A binder for this site on a bacterial PDZ domain-containing protein had to cover a largely nonpolar surface made mostly of loops, where leucine, proline and aromatic side chains lay among exposed backbone groups and a few charges. All structures and outcomes described here were computed, and no affinity was measured.

Target sequence: MQILIYKTDLSVDRAPGWLAPTAPVRLRLEADGSVGAYADRPAGLFGLRPGGPVRIGALTGQARDLLAPALETGAALRVRVVELVPTQLAPDGRARIAVSVWGDPDRLRRLSPLLETLPPSEAEK

Starting binder sequence: MSFEEFFELLVEYLETEADEYKIMFEKLVKDKKKLKAILKLLKNFKKDLKNLKKKFKKGKVSFDEAQAMKDMIYAKSSEKYKKIINQ

Predicted complex (target, then binder):
């Protein structure tokens, strides 16, 4: 696997208190065409509240367009939180979440010819 | 956000969860002996998290070690809870 997107901001739905820097994120192509980002909430204390996937935001713009074809075919991606500013620490009260995306560029080129024109420095960003 | 900032917020989140459970148990648990034991367990859970936070801030444990210790505190507290409930 190689880095495909060094850093891209999510449109944030929520930055919960359990969300860690470096947390794994799963991307999902939603029925409306958006690419949702999900993190796993840990189970609650004493096991009284089950854990599970929580939507923290969405990819937008070029990042969404680049990755949606890969998600349609089930290409393997590794996504992790690389920047996280929760609402408590944000100067404007708006949380920020950015992720990195890793994958197989050869597989992605077969799925989307436009990926072959992507400069390596931009893919690393 | 630094790992130190994250761990401080995580401990605050977990302490808030314990406080919510305290309120819930005070409403739902009728057995006074069991209630007292559960409330002591929640107090000890919060104390253990505060002590762990201090160790991490002083550099005595790594971030990965602090996360593992947090999981052990969670598991220990859950085991004690099961014993109280099954009396």
């Amino acid at each position: 696997m190689q880095i495909l997107i060094y850093k891209t901001d999510l449109s944030v739905d929520r930055a919960p208190g359990w969300l860690a820097p470096t947390a794994p994120v799963r991307l999902r192509l939603e029925a409306d065409g958006s690419v949702g980002a999900y993190a796993d909430r840990p189970a609650g204390l004493f096991g009284l509240r089950p854990g599970g996937p929580v939507r923290i935001g969405a990819l937008t713009g070029q990042a969404r367009d680049l990755l949606a074809p890969a998600l349609e075919t089930g290409a393997a991606l590794r996504v992790r939180v690389v920047e996280l500013v929760p609402t408590q620490l944000a100067p404007d009260g708006r949380a920020r979440i950015a992720v990195s995306v890793w994958g197989d560029p050869d597989r992605l080129r077969r799925l989307s010819p436009l990926l072959e024109t992507l400069p390596p420095s931009e893919a690393e960003k | 956000m630094s790992f130190e900032e994250f761990f401080e917020l995580l401990v605050e989140y977990l302490e808030t969860e314990a406080d919510e459970y305290k309120i819930m148990f005070e409403k739902l648990v009728k057995d006074k002996k069991k209630l007292k034991a559960i409330l002591k367990l929640l107090k000890n859970f919060k104390k253990d998290l505060k002590n762990l936070k201090k160790k991490f801030k002083k550099g005595k444990v790594s971030f990965d070690e602090a996360q593992a210790m947090k999981d052990m505190i969670y598991a220990k507290s859950s085991e004690k809870y099961k014993k109280i409930i099954n009396q």

The binder began with three helices. The first ran along the target from Pro21 and Leu89 to the Gly44–Arg49 loop, where the other two met Leu45 and Phe46. Each variant was made from, and compared with, the best design so far, called the parent sequence.

The first variant, Glu20Met, Tyr21Val and Ser78Asn, was predicted to be advantageous and became the parent sequence. In helix 1, Val21 gave up tyrosine's hydrogen bond to the target's Leu45 backbone but lay against Phe46 and Leu48, while Met20 made no lasting contact. In helix 3, Asn78 hydrogen-bonded to the backbone of target Phe46, which serine had only grazed. The longer amide may have helped, although no edit was tested alone.

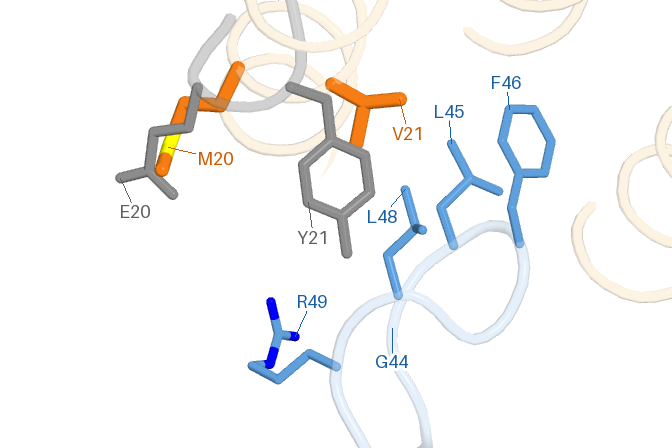
Tyr21Val and Glu20Met near target Leu45, Phe46, Leu48 and Arg49, with old side chains gray, new ones orange and target residues blue. Each close-up shows one of several predicted models, with close polar atoms joined by dashes; the text goes by what most predictions agree on, which may be fewer bonds.

Phe6Ile, Glu17Gln and Phe25Tyr, all in helix 1, were computed to be highly unfavorable. No reliable pose emerged. In the parent sequence, Phe6 had covered target Leu19–Pro21, Phe25 had touched Leu48, and Glu17 had formed a salt bridge with Arg49. Neutral glutamine could not supply that charge, one possible cause.

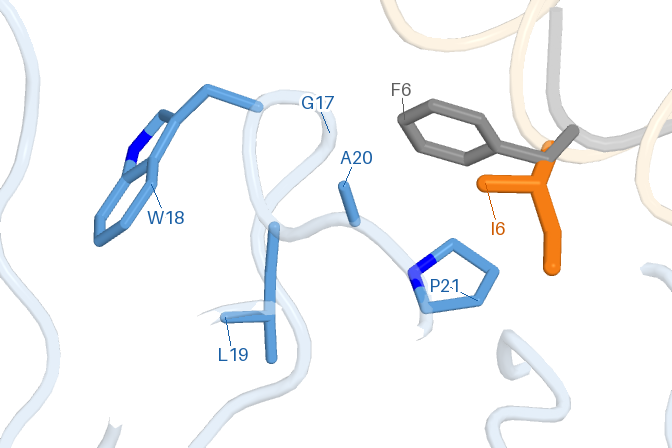
Phe6Ile, overlaid on the parent pose, near target Leu19, Ala20 and Pro21.

Combining Phe6Ile with Val61Ile and Tyr74Phe made binding more likely, by the model, and all three were carried forward. Ile6 kept target Pro21 but exchanged Leu19 and Ala20 for Leu84 and Pro86, a nonpolar patch suited to a branched hydrocarbon. Phe74, in helix 3, touched target Gly44 as well as Leu45, whereas loop residue 61 stayed off the interface. Phe6Ile alone was thus unlikely to explain the preceding loss.

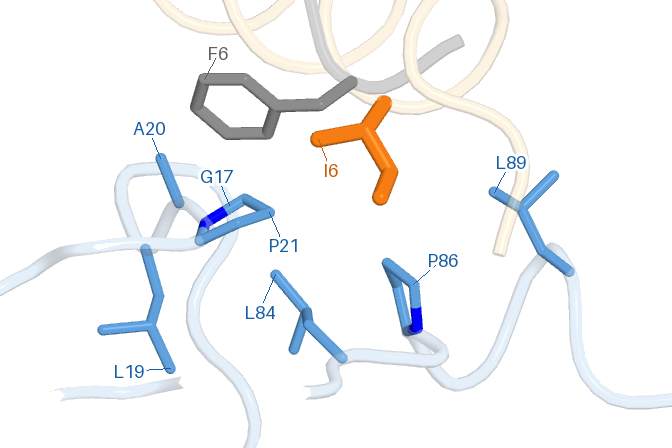
Phe6Ile near target Pro21, Leu84 and Pro86.

Glu17Arg, Phe25Leu and Ser77Glu were predicted to be severely damaging. The complex could not be placed with confidence. Binder Ser77 had only brushed target Phe46, and Phe25 had rested on Leu48. Arg17 would put a positive charge where glutamate had paired with target Arg49, suggesting repulsion.

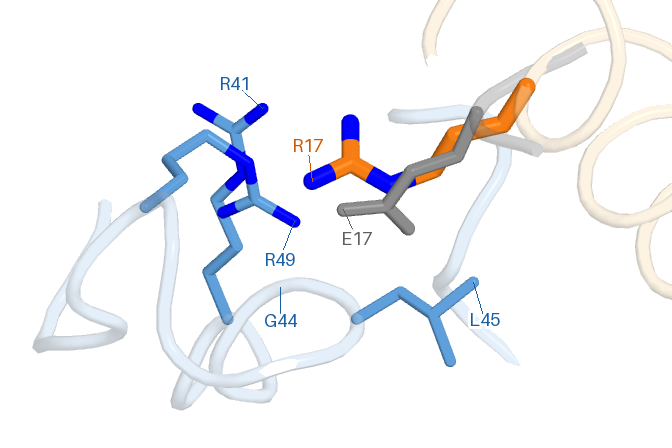
Glu17Arg, overlaid on the parent pose, near target Leu45 and Arg49.

The variant with Ile38Val, Leu42Val and Phe63Gly was far less likely to bind, by the model, and lacked a dependable pose. In helix 2, Leu42 had packed against target Phe46, with Ile38 at its fringe; in helix 3, Phe63 had met Pro21. Each edit removed nonpolar bulk, perhaps weakening both the interface and the binder's fold.

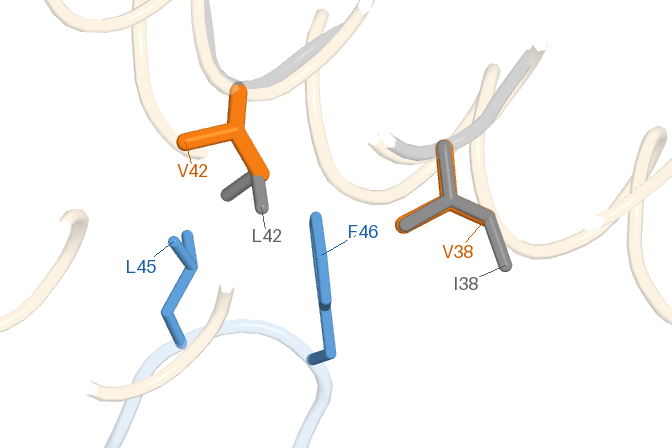
Leu42Val and Ile38Val, overlaid on the parent pose, near target Leu45 and Phe46.

Ile6Leu, Phe74Leu and Asn78Gln were computed to be strongly unfavorable, leaving the pose uncertain. The original residues had contacted the target at Pro21, Leu84 and Pro86, at Gly44 and Leu45, and at Phe46, respectively. The replacements kept similar chemistry, so shape may have mattered, but the contacts identified no culprit.

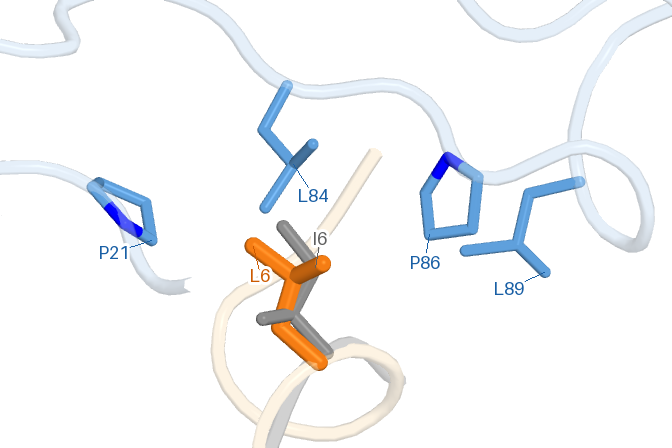
Ile6Leu near target Pro21, Leu84 and Pro86.

Glu5Lys, Phe74Ser and Asn78Thr were predicted to be tolerated, with no gain, so the parent sequence stood. Lys5, in helix 1, touched target Leu89 as glutamate had. Ser74 lost hold of the target, and Thr78 stayed against Phe46 without the hydrogen bond. Neither the ring nor that bond appeared indispensable, possibly because binder Val21 now reached target Leu45.

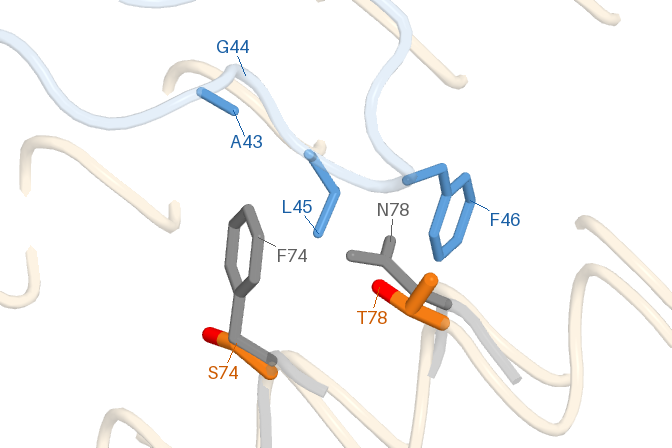
Asn78Thr and Phe74Ser near target Gly44, Leu45 and Phe46.

With Met1Ser, Glu17Tyr and Phe74Leu, binding was much less likely, by the model. No credible pose was found. The binder's N-terminal methionine had lain across target Pro21, Glu83 and Leu84, a span probably beyond serine. Tyr17 removed the charge facing target Arg49, and Leu74 replaced the ring over Gly44 and Leu45.

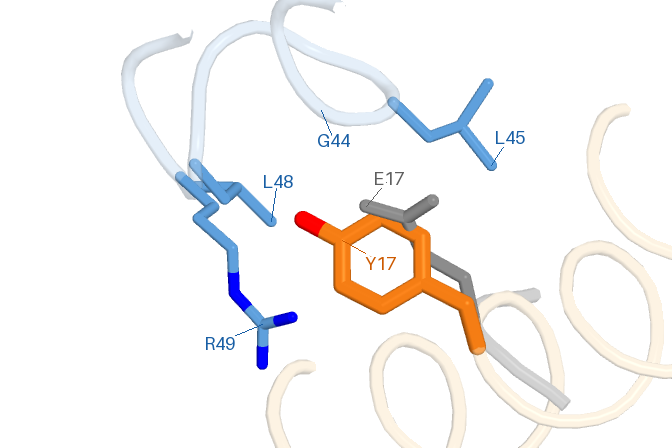
Glu17Tyr near target Gly44, Leu45 and Arg49.

Met1Leu and Tyr13Gln were predicted to be very damaging. Leu1 left methionine's site for target Val85 and Leu89. In helix 1, Gln13 hydrogen-bonded to the backbone of target Gly17 and Trp18, but lost tyrosine's packing on Trp18 and its hydrogen bond to Arg49. The new polar contacts apparently did not make up for what the two edits removed.

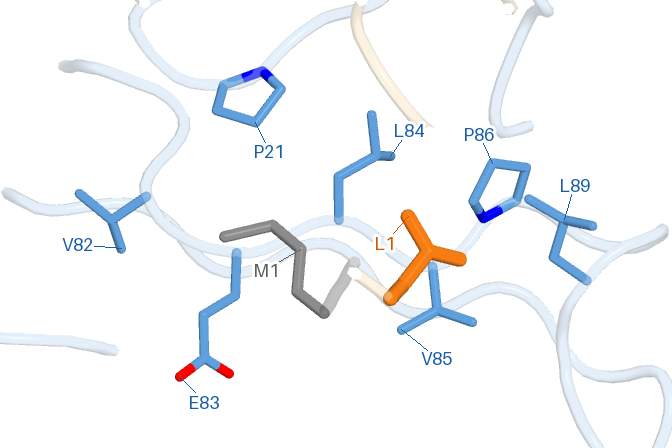
Met1Leu near target Pro21, Glu83, Leu84, Val85 and Leu89.

Leu10Asn and Phe45Tyr were computed to be favorable and entered the parent sequence. In helix 1, Leu10 had rested on target Trp18 and Ala20; Asn10 instead hydrogen-bonded to the backbone of Gly17 and Leu19. A short amide can both donate and accept such bonds, which plausibly suited this loop. Binder Tyr45, in helix 2, kept phenylalanine's contact with target Leu45, and its contribution could not be separated.

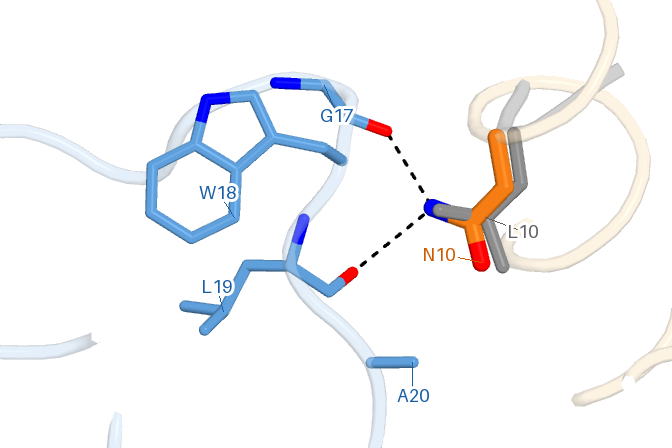
Leu10Asn near target Gly17, Trp18, Leu19 and Ala20.

The helix 1 edits Phe3Met and Glu5Asn made the design less likely to bind, by the model. The new residues still touched target Pro21 and Leu89, respectively, but binder Phe63 lost contact with Pro21. Thinner aromatic cover of that proline was a possible explanation.

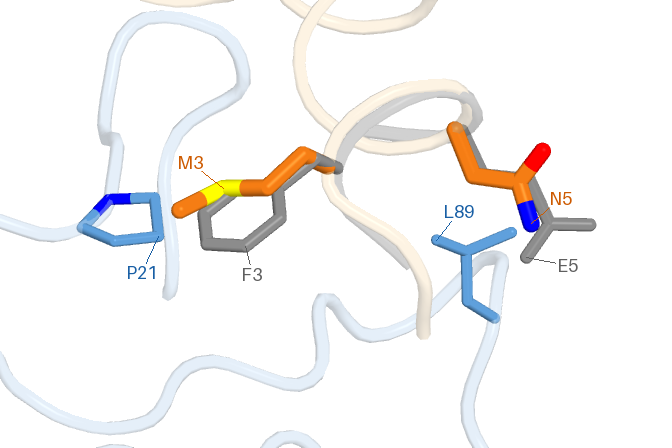
Phe3Met and Glu5Asn near target Pro21 and Leu89.

Met1Ile and Tyr81Val were predicted to be highly damaging, and gave no trustworthy pose. Short, branched residues replaced the flexible chain across target Pro21, Glu83 and Leu84 and the helix 3 ring against Phe46. Either may have lacked the necessary reach.

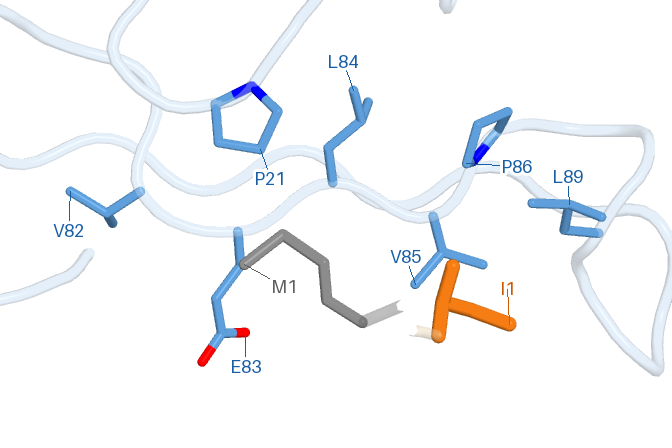
Met1Ile near target Pro21, Glu83 and Leu84.

Ile6Gln, Ile38Ala and Tyr45Phe were computed to be very unfavorable, with the binding geometry unresolved. Phenylalanine had served at binder position 45 in earlier parent sequences. Suspicion therefore fell more on polar Gln6, facing the target's nonpolar Pro21, Leu84 and Pro86, or on lost bulk at position 38, near target Phe46.

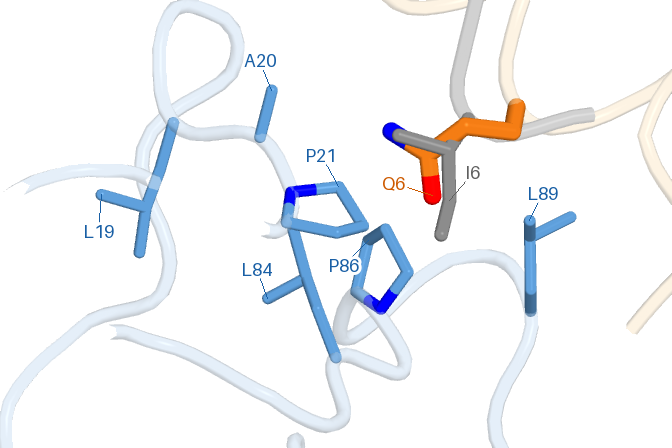
Ile6Gln near target Pro21, Leu84 and Pro86.

Glu5Val, Tyr13Ser and Phe74Met were predicted to be damaging. Val5 retained target Leu89, and Met74 kept Leu45 but not Gly44. Ser13 only skimmed target Gly17 and Trp18, where tyrosine had packed. As with Gln13, removing the ring may have been costly.

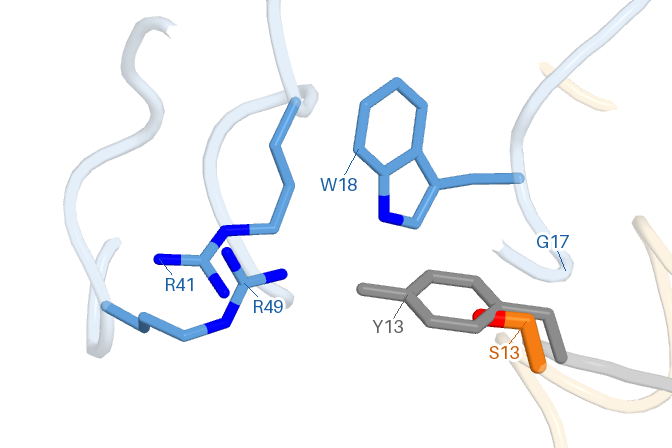
Tyr13Ser near target Gly17, Trp18 and Arg49.

By the model, Phe3Tyr, Phe74His and Tyr81Leu left the design far less likely to bind. Tyr3 still met target Pro21 and Leu81 still met Phe46, while His74 kept phenylalanine's contacts and added a hydrogen bond to the Ala43 backbone. Binder Tyr13 slipped off target Gly17, but the contacts otherwise did little to explain so large a loss.

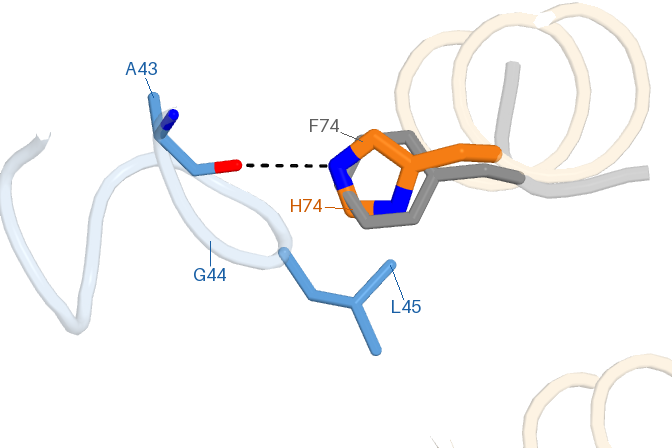
Phe74His near target Ala43, Gly44 and Leu45.

Glu5Asp and Phe25Leu were computed to be neutral and were not retained. Asp5 stayed on target Leu89, and Leu25 touched Phe46 as well as Leu48. An aliphatic residue seemed sufficient here, which pointed to Glu17Arg or Ser77Glu as the source of the earlier loss involving Phe25Leu.

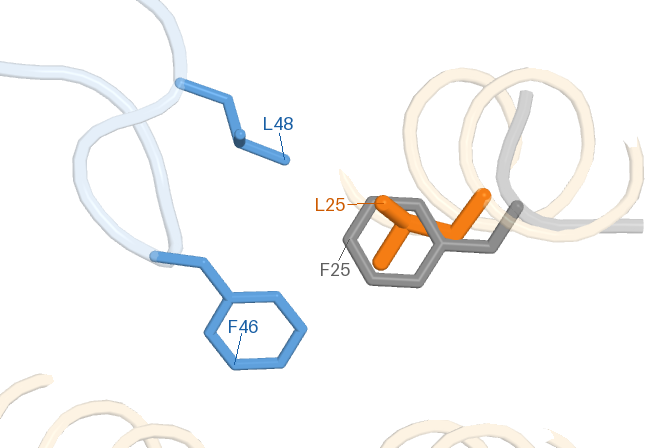
Phe25Leu near target Phe46 and Leu48.

The best design overall was the Leu10Asn and Phe45Tyr variant, which also carried Phe6Ile, Glu20Met, Tyr21Val, Val61Ile, Tyr74Phe and Ser78Asn. It had a confidently modelled interface and was predicted to be far more likely to bind than the starting design.

Final binder sequence: MSFEEIFELNVEYLETEADMVKIMFEKLVKDKKKLKAILKLLKNYKKDLKNLKKKFKKGKISFDEAQAMKDMIFAKSNEKYKKIINQ

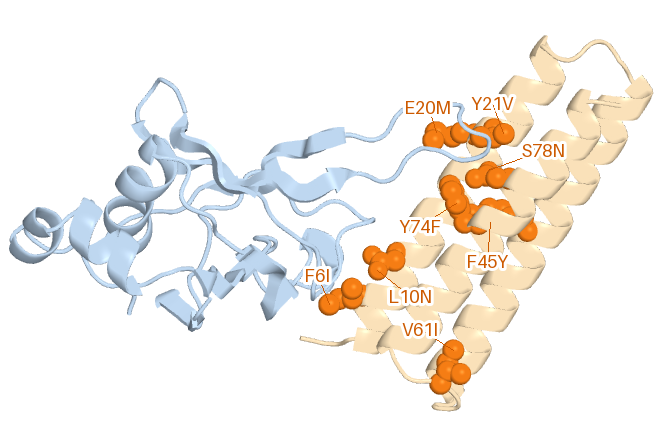
The final complex, with the target pale blue, the binder pale orange and side chains differing from the start as orange spheres.

The predictions favored nonpolar cover of two target patches, with well-placed polar groups between them. Around target Pro21, Leu84 and Pro86, they favored flexible Met1, branched Ile6 and aromatic Phe3 and Phe63. Around target Leu45, Phe46 and Leu48, they favored Val21, Leu42, a ring at binder position 45, Tyr81, and phenylalanine or leucine at position 25. Between the patches, they favored Asn10 for the target's Gly17 and Leu19 backbone, Tyr13 against Trp18, and acidic Glu17 opposite Arg49. Binder position 5 accepted either charge. Phe74 and Asn78 belonged to the best design and gave way to serine and threonine without predicted loss, although other replacements there accompanied declines.

The predictions argued against replacing binder Met1, Tyr13, Glu17 or Tyr81, making position 6 polar, or shrinking the nonpolar residues of helix 2, and extra hydrogen bonds did not guarantee improvement. Because edits always came in groups, each of these preferences remained an inference.